The target, the chemotaxis response regulator protein-glutamate methylesterase CheB from an Omnitrophica bacterium, presents a chemically mixed site. An exposed strand offers backbone hydrogen bonds, while the neighbouring helices and loops place nonpolar side chains among charges of both signs. A binder has to cover the nonpolar surface without stranding those polar groups.

Target sequence (possibly a single domain): MMIKKILVIDDDATSVHLMQARLKEKGFEVIVANDGDVGLEKASVINPDLIILDVEMPRMNGYTFMTALKKDEKLKSTRVIVLTSNKDTAPIFARKGIKVYLIKPVDFDKLFEAIDMMSQLS

Starting minibinder, 94 residues: GVVVRQDGDSALDVFVPGGLRVEVLARDDFVLVNISDPKGGYMFPLESIRDLELMIRHLKRLRDETDSPDDKIVYATAVRFVEGALARARRRAQ

Structure prediction before any mutation:
């Protein structure tokens, strides 16, 4: 599976802008959302190949986002890379089918390796 | 040099102080691999034989691509540990 369209969901404007720039530089089409509700709406419209999700958002945490995503018939199989500052939460999200986590701060070389690995794991 | 900390078949923590670290937690129903260095990290929960096979290939690629002798040892040690987990997973599937 080839990943071309990426939705980044993160409430930190500086992090989002940097991630968008670095991903676009690598040739990805990048759409951004600054909260989970906006992210779900955009995902429904654009049908991304990959969602990069910061699970530590104040209005809608990543667990709530993943629950909503898995209930949506069109989006439940969408691939997700989770960004977290707490590696201890990984087993919780594994039950939601998350196969890749990035530990903040984001290292872009590791992000690109994770995207490549995601394309192979499925 | 490289530091290796291992709890039997269930956990591995192999690292270069101040550098590359690979942590593996192995259970009957999943294997968790965390790869990190001072710039950041990524983590992979692996639940199937196919996932374990892909992770071994990934770790071997990282081992072969680095020019650091110590990093090669870290990745090679992780490969052996995950290969053990794969062998056990295959036996449970029989």
């Amino acid at each position: 599976m080839m990943i071309k369209k990426i939705l980044v969901i993160d409430d930190d404007a500086t992090s989002v802008h940097l991630m968008q720039a670095r991903l676009k530089e690598k040739g990805f089409e990048v759409i951004v959302a600054n909260d989970g509700d906006v992210g779900l709406e955009k995902a429904s419209v654009i049908n991304p190949d990959l969602i990069i999700l910061d699970v530590e958002m104040p209005r809608m945490n990543g667990y709530t986002f993943m629950t909503a995503l898995k209930k949506d018939e069109k989006l439940k199989s969408t691939r997700v890379i989770v960004l977290t500052s707490n590696k201890d939460t990984a087993p919780i999200f594994a039950r939601k089918g998350i196969k890749v986590y990035l530990i903040k701060p984001v290292d872009f070389d590791k992000l690109f390796e994770a995207i490549d690995m995601m394309s192979q794991l499925s | 040099g490289v530091v290796v900390r291992q709890d039997g078949d269930s956990a591995l923590d192999v690292f270069v102080p101040g550098g590359l670290r690979v942590e593996v937690l192995a259970r009957d129903d999943f294997v968790l691999v965390n790869i990190s260095d001072p710039k950041g990290g990524y983590m992979f929960p692996l639940e199937s034989i196919r996932d374990l096979e892909l992770m071994i290939r990934h770790l071997k690629r990282l081992r072969d691509e680095t020019d650091s002798p110590d990093d090669k040892i870290v990745y090679a040690t992780a490969v052996r540990f995950v290969e053990g987990a794969l062998a056990r997973a295959r036996r449970r599937a029989q």

The starting design paired its fifth strand with the target strand and set its first helix against the surface around target Met117. All structures and binding effects were computed, not measured.

## Variant 1: p.Gly41Tyr

The predicted affinity of p.Gly41Tyr came out far behind that of the starting design. Binder Gly41, in the fifth strand, had made a backbone hydrogen bond with target Ile103, whereas the variant could not be docked with confidence. A bulky, rigid ring may have disturbed the strand pairing.

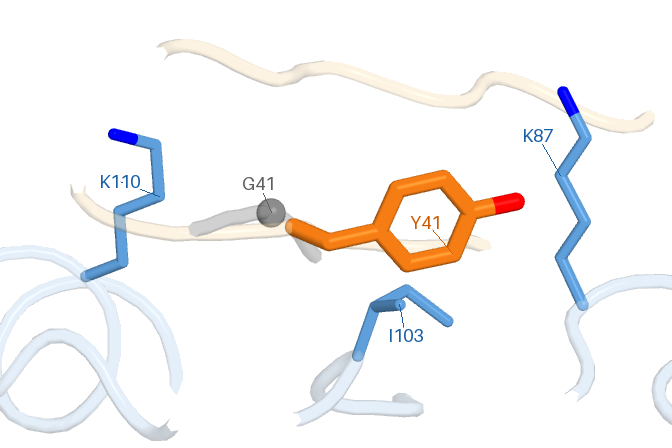
p.Gly41Tyr laid onto the earlier pose near target Lys87, Ile103 and Lys110, with the old side chain gray, the new one orange and target residues blue. The close-ups each come from a single predicted structure, whose polar contacts are dashed; the description keeps to bonds found in a majority of the models.

## Variant 2: p.Phe44Arg

With p.Phe44Arg, affinity was expected to decrease. Binder Phe44, also in the fifth strand, had rested on target Val100 and Met117, and no reliable complex emerged with arginine. This nonpolar patch probably compensated poorly for stripping water from a charged group.

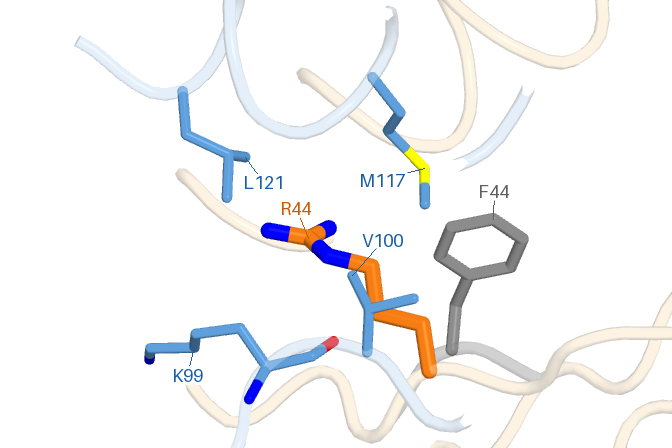
p.Phe44Arg with target Lys99, Val100, Met117 and Leu121.

## Variant 3: p.Leu54Phe

Modelling of p.Leu54Phe indicated greatly impaired binding. Leu54, in the binder's first helix, had packed against target Leu121, but the variant's placement was uncertain. Since both residues are hydrophobic, the ring's size or shape was the likelier problem.

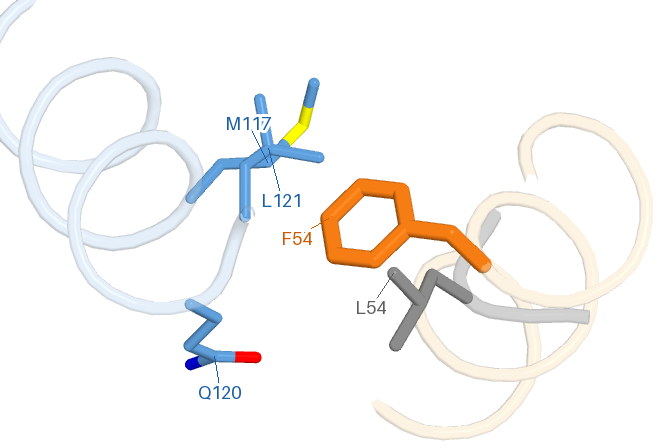
p.Leu54Phe with target Met117, Gln120 and Leu121.

## Variant 4: p.Arg61Leu

The mutation p.Arg61Leu made the predicted hold on the target much looser. Arg61, further along the same binder helix, had formed a salt bridge with target Asp116. Leucine cannot pair with a carboxylate, which may explain why no dependable pose was found.

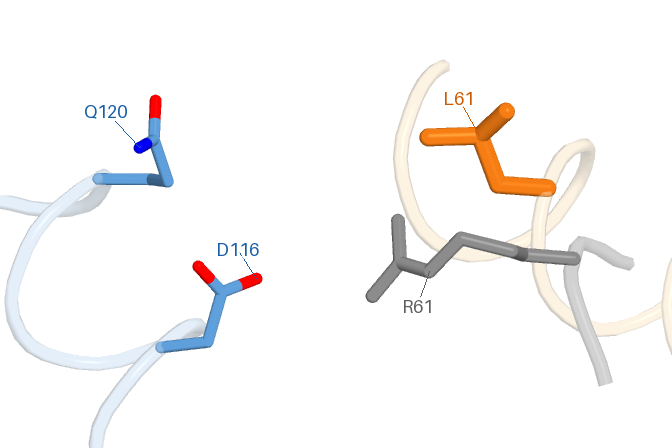
p.Arg61Leu with target Asp116 and Gln120.

## Variant 5: p.Gly40Glu

Set against the best design so far, still the starting one, p.Gly40Glu fell far behind in computed affinity. Gly40, in the binder's fifth strand, had only grazed target Ile103, Pro105, Asp107 and Lys110. The variant had no well-defined binding mode, perhaps because glutamate crowded this spot or was repelled by Asp107.

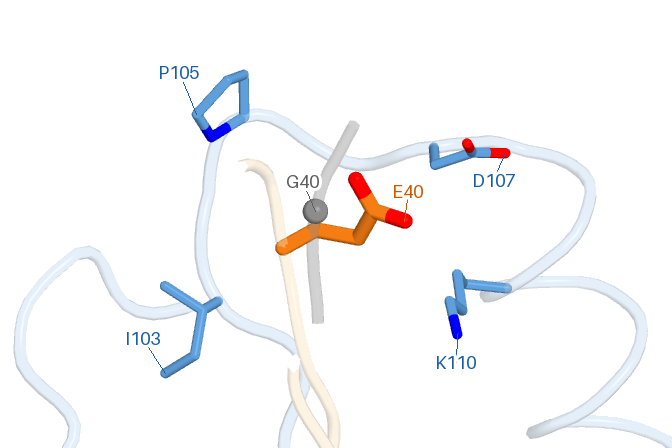
p.Gly40Glu with target Ile103, Pro105, Asp107 and Lys110.

## Variant 6: p.Glu23Tyr

Affinity was predicted to drop sharply with p.Glu23Tyr. Glu23, in the binder's third strand, had made a salt bridge with target Lys87. The variant could not be positioned reliably, suggesting that a neutral ring was a poor substitute for that charge pair.

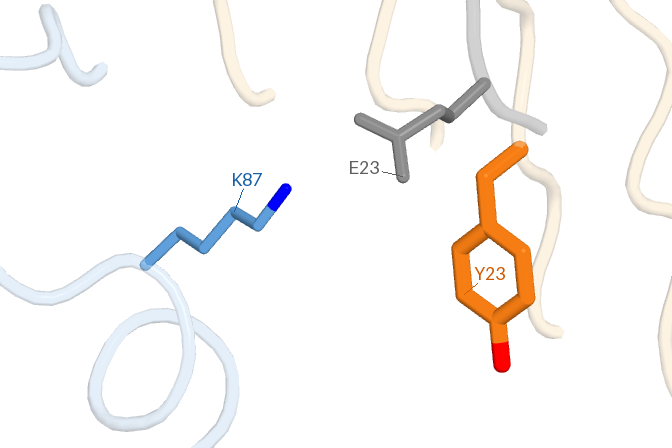
p.Glu23Tyr with target Lys87.

## Variant 7: p.Met43Asp

For p.Met43Asp, the models showed severely impaired binding. Met43, in the binder's fifth strand, had lain against target Lys87, Ala90 and Tyr101 and shared a backbone hydrogen bond with Tyr101. No trustworthy pose remained. Short, charged aspartate presumably could not replace methionine's nonpolar packing, even with a lysine nearby.

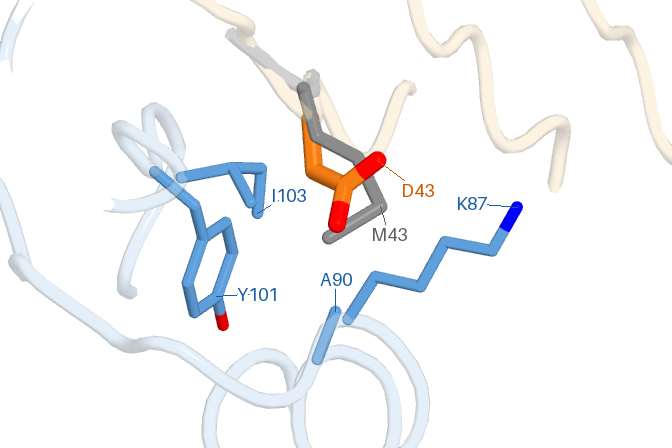
p.Met43Asp laid onto the earlier pose, with target Lys87, Ala90, Tyr101 and Ile103.

## Variant 8: p.Arg50Ser

The mutation p.Arg50Ser tightened the predicted hold and was carried forward. Arg50, in the binder's first helix, had merely brushed target Gln120, and serine made no persistent contact. However, binder Leu54 gained packing on target Met117, so removing a long, little-used side chain may have let the helix settle more favorably.

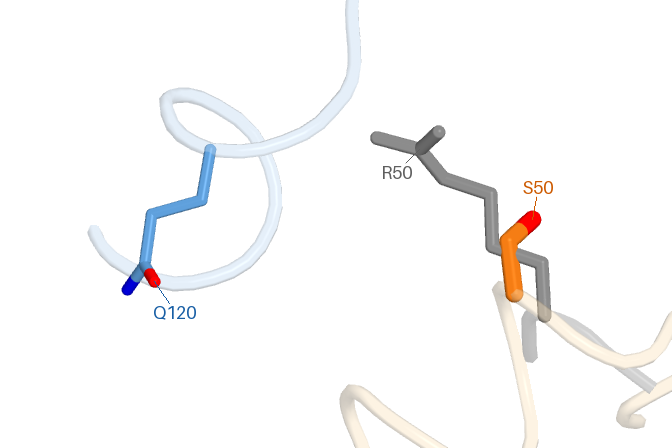
p.Arg50Ser with target Gln120.

## Variant 9: p.Ser48Ala

In predicted affinity, p.Ser48Ala came out far ahead of the best design so far, and it was retained alongside Ser50. Binder loop residue Ser48 had lacked any stable target contact, and alanine only skimmed target Ser122. So slight a contact did not explain the gain, although a change in local backbone preference was possible.

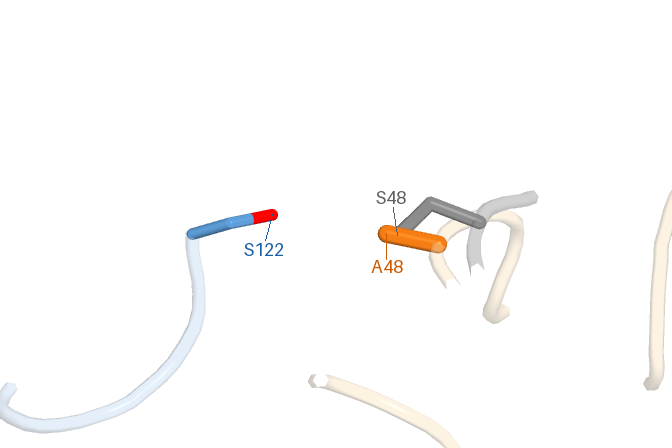
p.Ser48Ala with target Ser122.

## Variant 10: p.His58Phe

On adding p.His58Phe to this double mutant, affinity was expected to fall steeply. His58, in the binder's first helix, had packed on target Glu113 and Met117, and phenylalanine did the same. The contacts thus left the loss unexplained, though a polar ring may be the better neighbour for a glutamate.

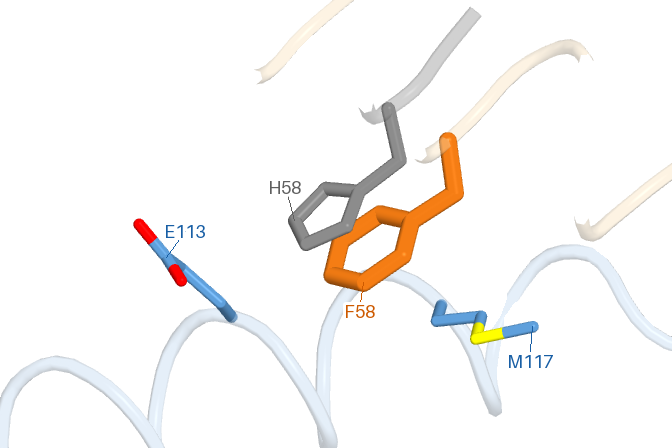
p.His58Phe with target Glu113 and Met117.

## Variant 11: p.Tyr42Met

Computed binding was strongly impaired by p.Tyr42Met. Tyr42, in the binder's fifth strand, had packed on target Leu102, Lys110 and Glu113 and hydrogen-bonded to Glu113. Methionine kept the packing and also reached target Ala114, but lacked the hydrogen bond.

Elsewhere, binder Met43 gained contact with target Ile103, binder His58 hydrogen-bonded to Glu113, and binder Asp37 no longer sat close to the like charge of target Asp107. These apparent benefits evidently did not make up for losing tyrosine's ring and hydroxyl.

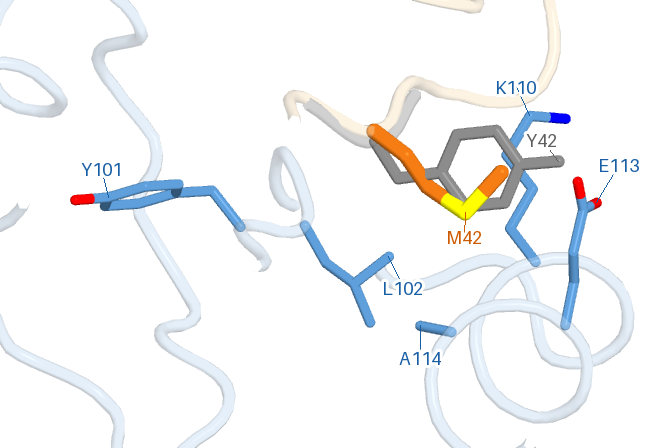
p.Tyr42Met with target Tyr101, Leu102, Lys110, Glu113 and Ala114.

## Variant 12: p.Phe44Tyr

The modelled hold became far looser with p.Phe44Tyr. Binder Phe44 had covered target Val100 and Met117, and one added hydroxyl left the binding mode unresolved. Together with the arginine variant, this suggested a patch that tolerates neither polarity nor extra length.

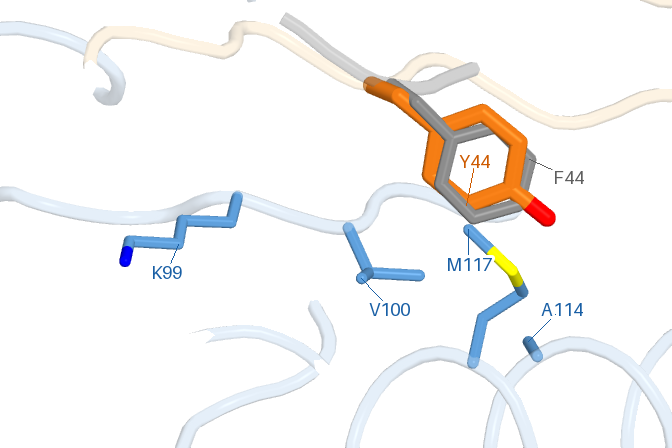
p.Phe44Tyr with target Lys99, Val100, Ala114 and Met117.

## Variant 13: p.Lys39Thr

The p.Lys39Thr variant trailed the best design so far by a wide margin in predicted affinity. Binder loop residue Lys39 had packed against target Asp107. Threonine instead hydrogen-bonded to target Asp107 and Lys110, while binder His58 lost its packing on target Glu113. The new bonds may have been worth less than a positive charge beside this acidic loop.

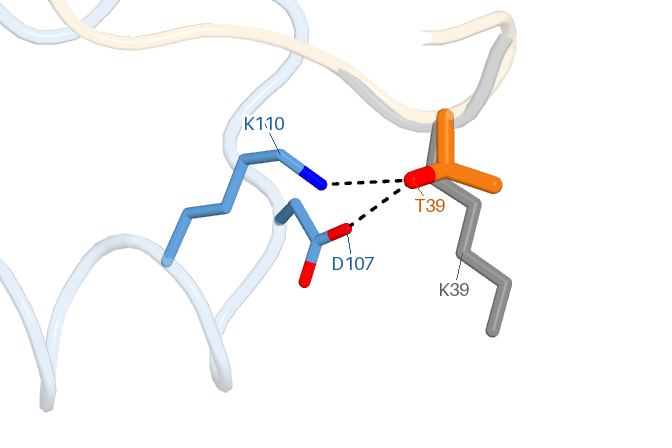
p.Lys39Thr with target Asp107 and Lys110.

## Variant 14: p.His58Met

A large decrease in affinity was forecast for p.His58Met. Binder His58 had rested on target Glu113 and Met117, but the methionine variant yielded no convincing complex. Both nonpolar replacements, one rigid and one flexible, therefore fared poorly, consistent with a preference for histidine's compact, polar ring.

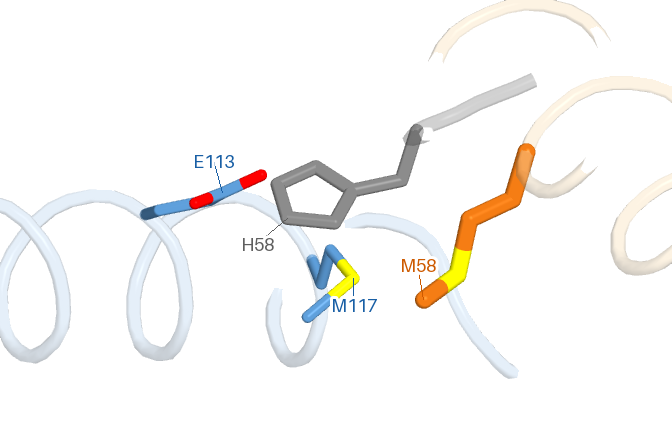
p.His58Met with target Glu113 and Met117.

## Variant 15: p.Pro45His

Modelling of p.Pro45His indicated greatly improved binding, and the mutation joined Ala48 and Ser50 in the best design so far. Pro45, in the binder's fifth strand, had packed on target Ala94, Lys99 and Tyr101. Histidine kept only the Ala94 packing but added a backbone hydrogen bond with Lys99. Proline has no amide hydrogen to donate, so the gain plausibly came from extending the strand pairing rather than from the imidazole itself.

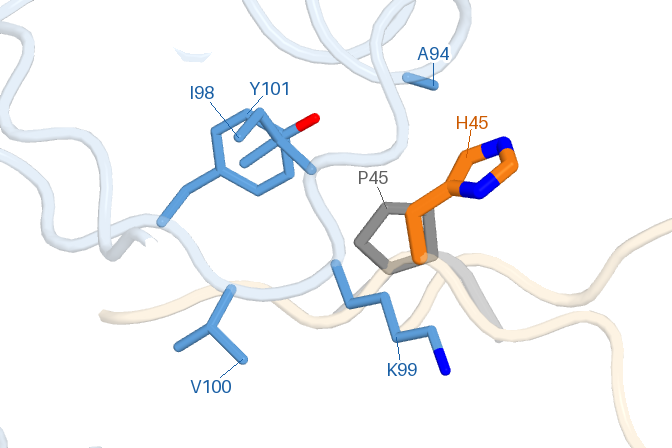
p.Pro45His with target Ala94, Ile98, Lys99, Val100 and Tyr101.

## Variant 16: p.Gly41Glu

With p.Gly41Glu, the predicted hold was neither appreciably tighter nor looser, and the mutation was not kept. Binder Glu41 preserved glycine's backbone hydrogen bond with target Ile103, packed on that residue and formed a salt bridge with target Lys87. Binder Asp37 also lost its proximity to target Asp107.

The cost of desolvating and ordering glutamate may have cancelled these gains. The position could evidently accept a flexible side chain, so the earlier tyrosine result more likely reflected that ring's shape or chemistry.

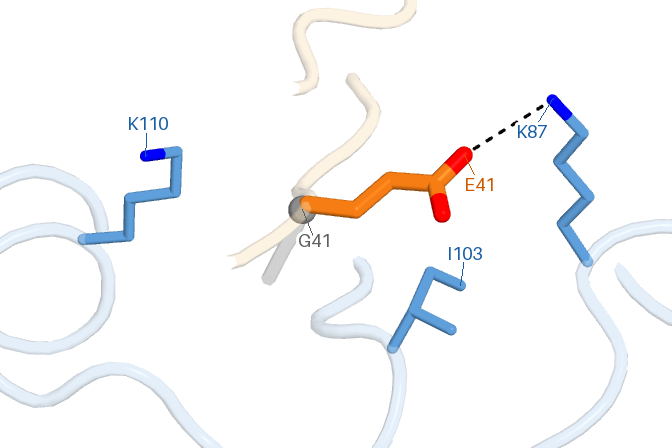
p.Gly41Glu with target Lys87, Ile103 and Lys110.

## Overall outcome and requirements of the site

The best design was p.Pro45His/p.Ser48Ala/p.Arg50Ser, which had a confidently modelled interface and was predicted to bind far better than the starting design.

Final sequence: GVVVRQDGDSALDVFVPGGLRVEVLARDDFVLVNISDPKGGYMFHLEAISDLELMIRHLKRLRDETDSPDDKIVYATAVRFVEGALARARRRAQ

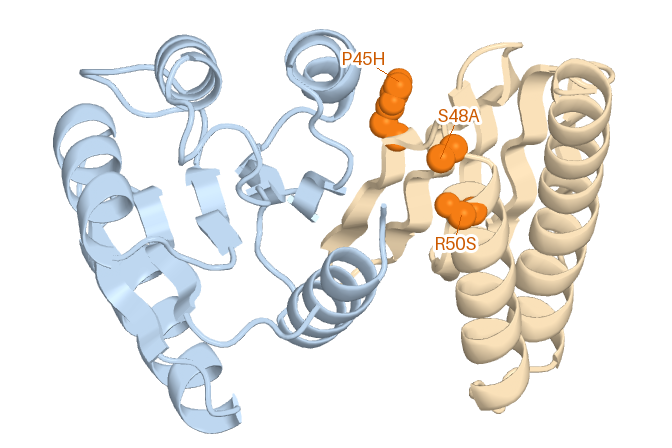
The whole final complex, with the target pale blue, the binder pale orange and side chains that differ from the start shown as orange spheres.

The predictions favored a binder strand paired through its backbone, from positions 41, 43 and 45, with target Ile103, Tyr101 and Lys99. Along it, they favored glycine at 40, glycine or glutamate at 41, a hydrogen-bonding aromatic at 42, nonpolar methionine at 43, phenylalanine at 44 and a residue with a free backbone amide, here histidine, at 45.

In and beside the binder helix, the models preferred small residues at 48 and 50, leucine at 54 against target Met117 and Leu121, and histidine at 58 beside target Glu113. At the rim, they favored binder Glu23 opposite target Lys87 and binder Lys39 beside target Asp107. Binder Arg61 was preferred to leucine, although its salt bridge was not among the final contacts. Binder Asp37 and Asp51 paired with target Lys110 and Lys99, respectively, but were never varied.

The predictions argued against polar or charged replacements at binder positions 43 and 44, large rings at 41 and 54, nonpolar residues at 58, and neutralizing the rim charges that were tested. Additional contacts alone did not guarantee better predicted binding.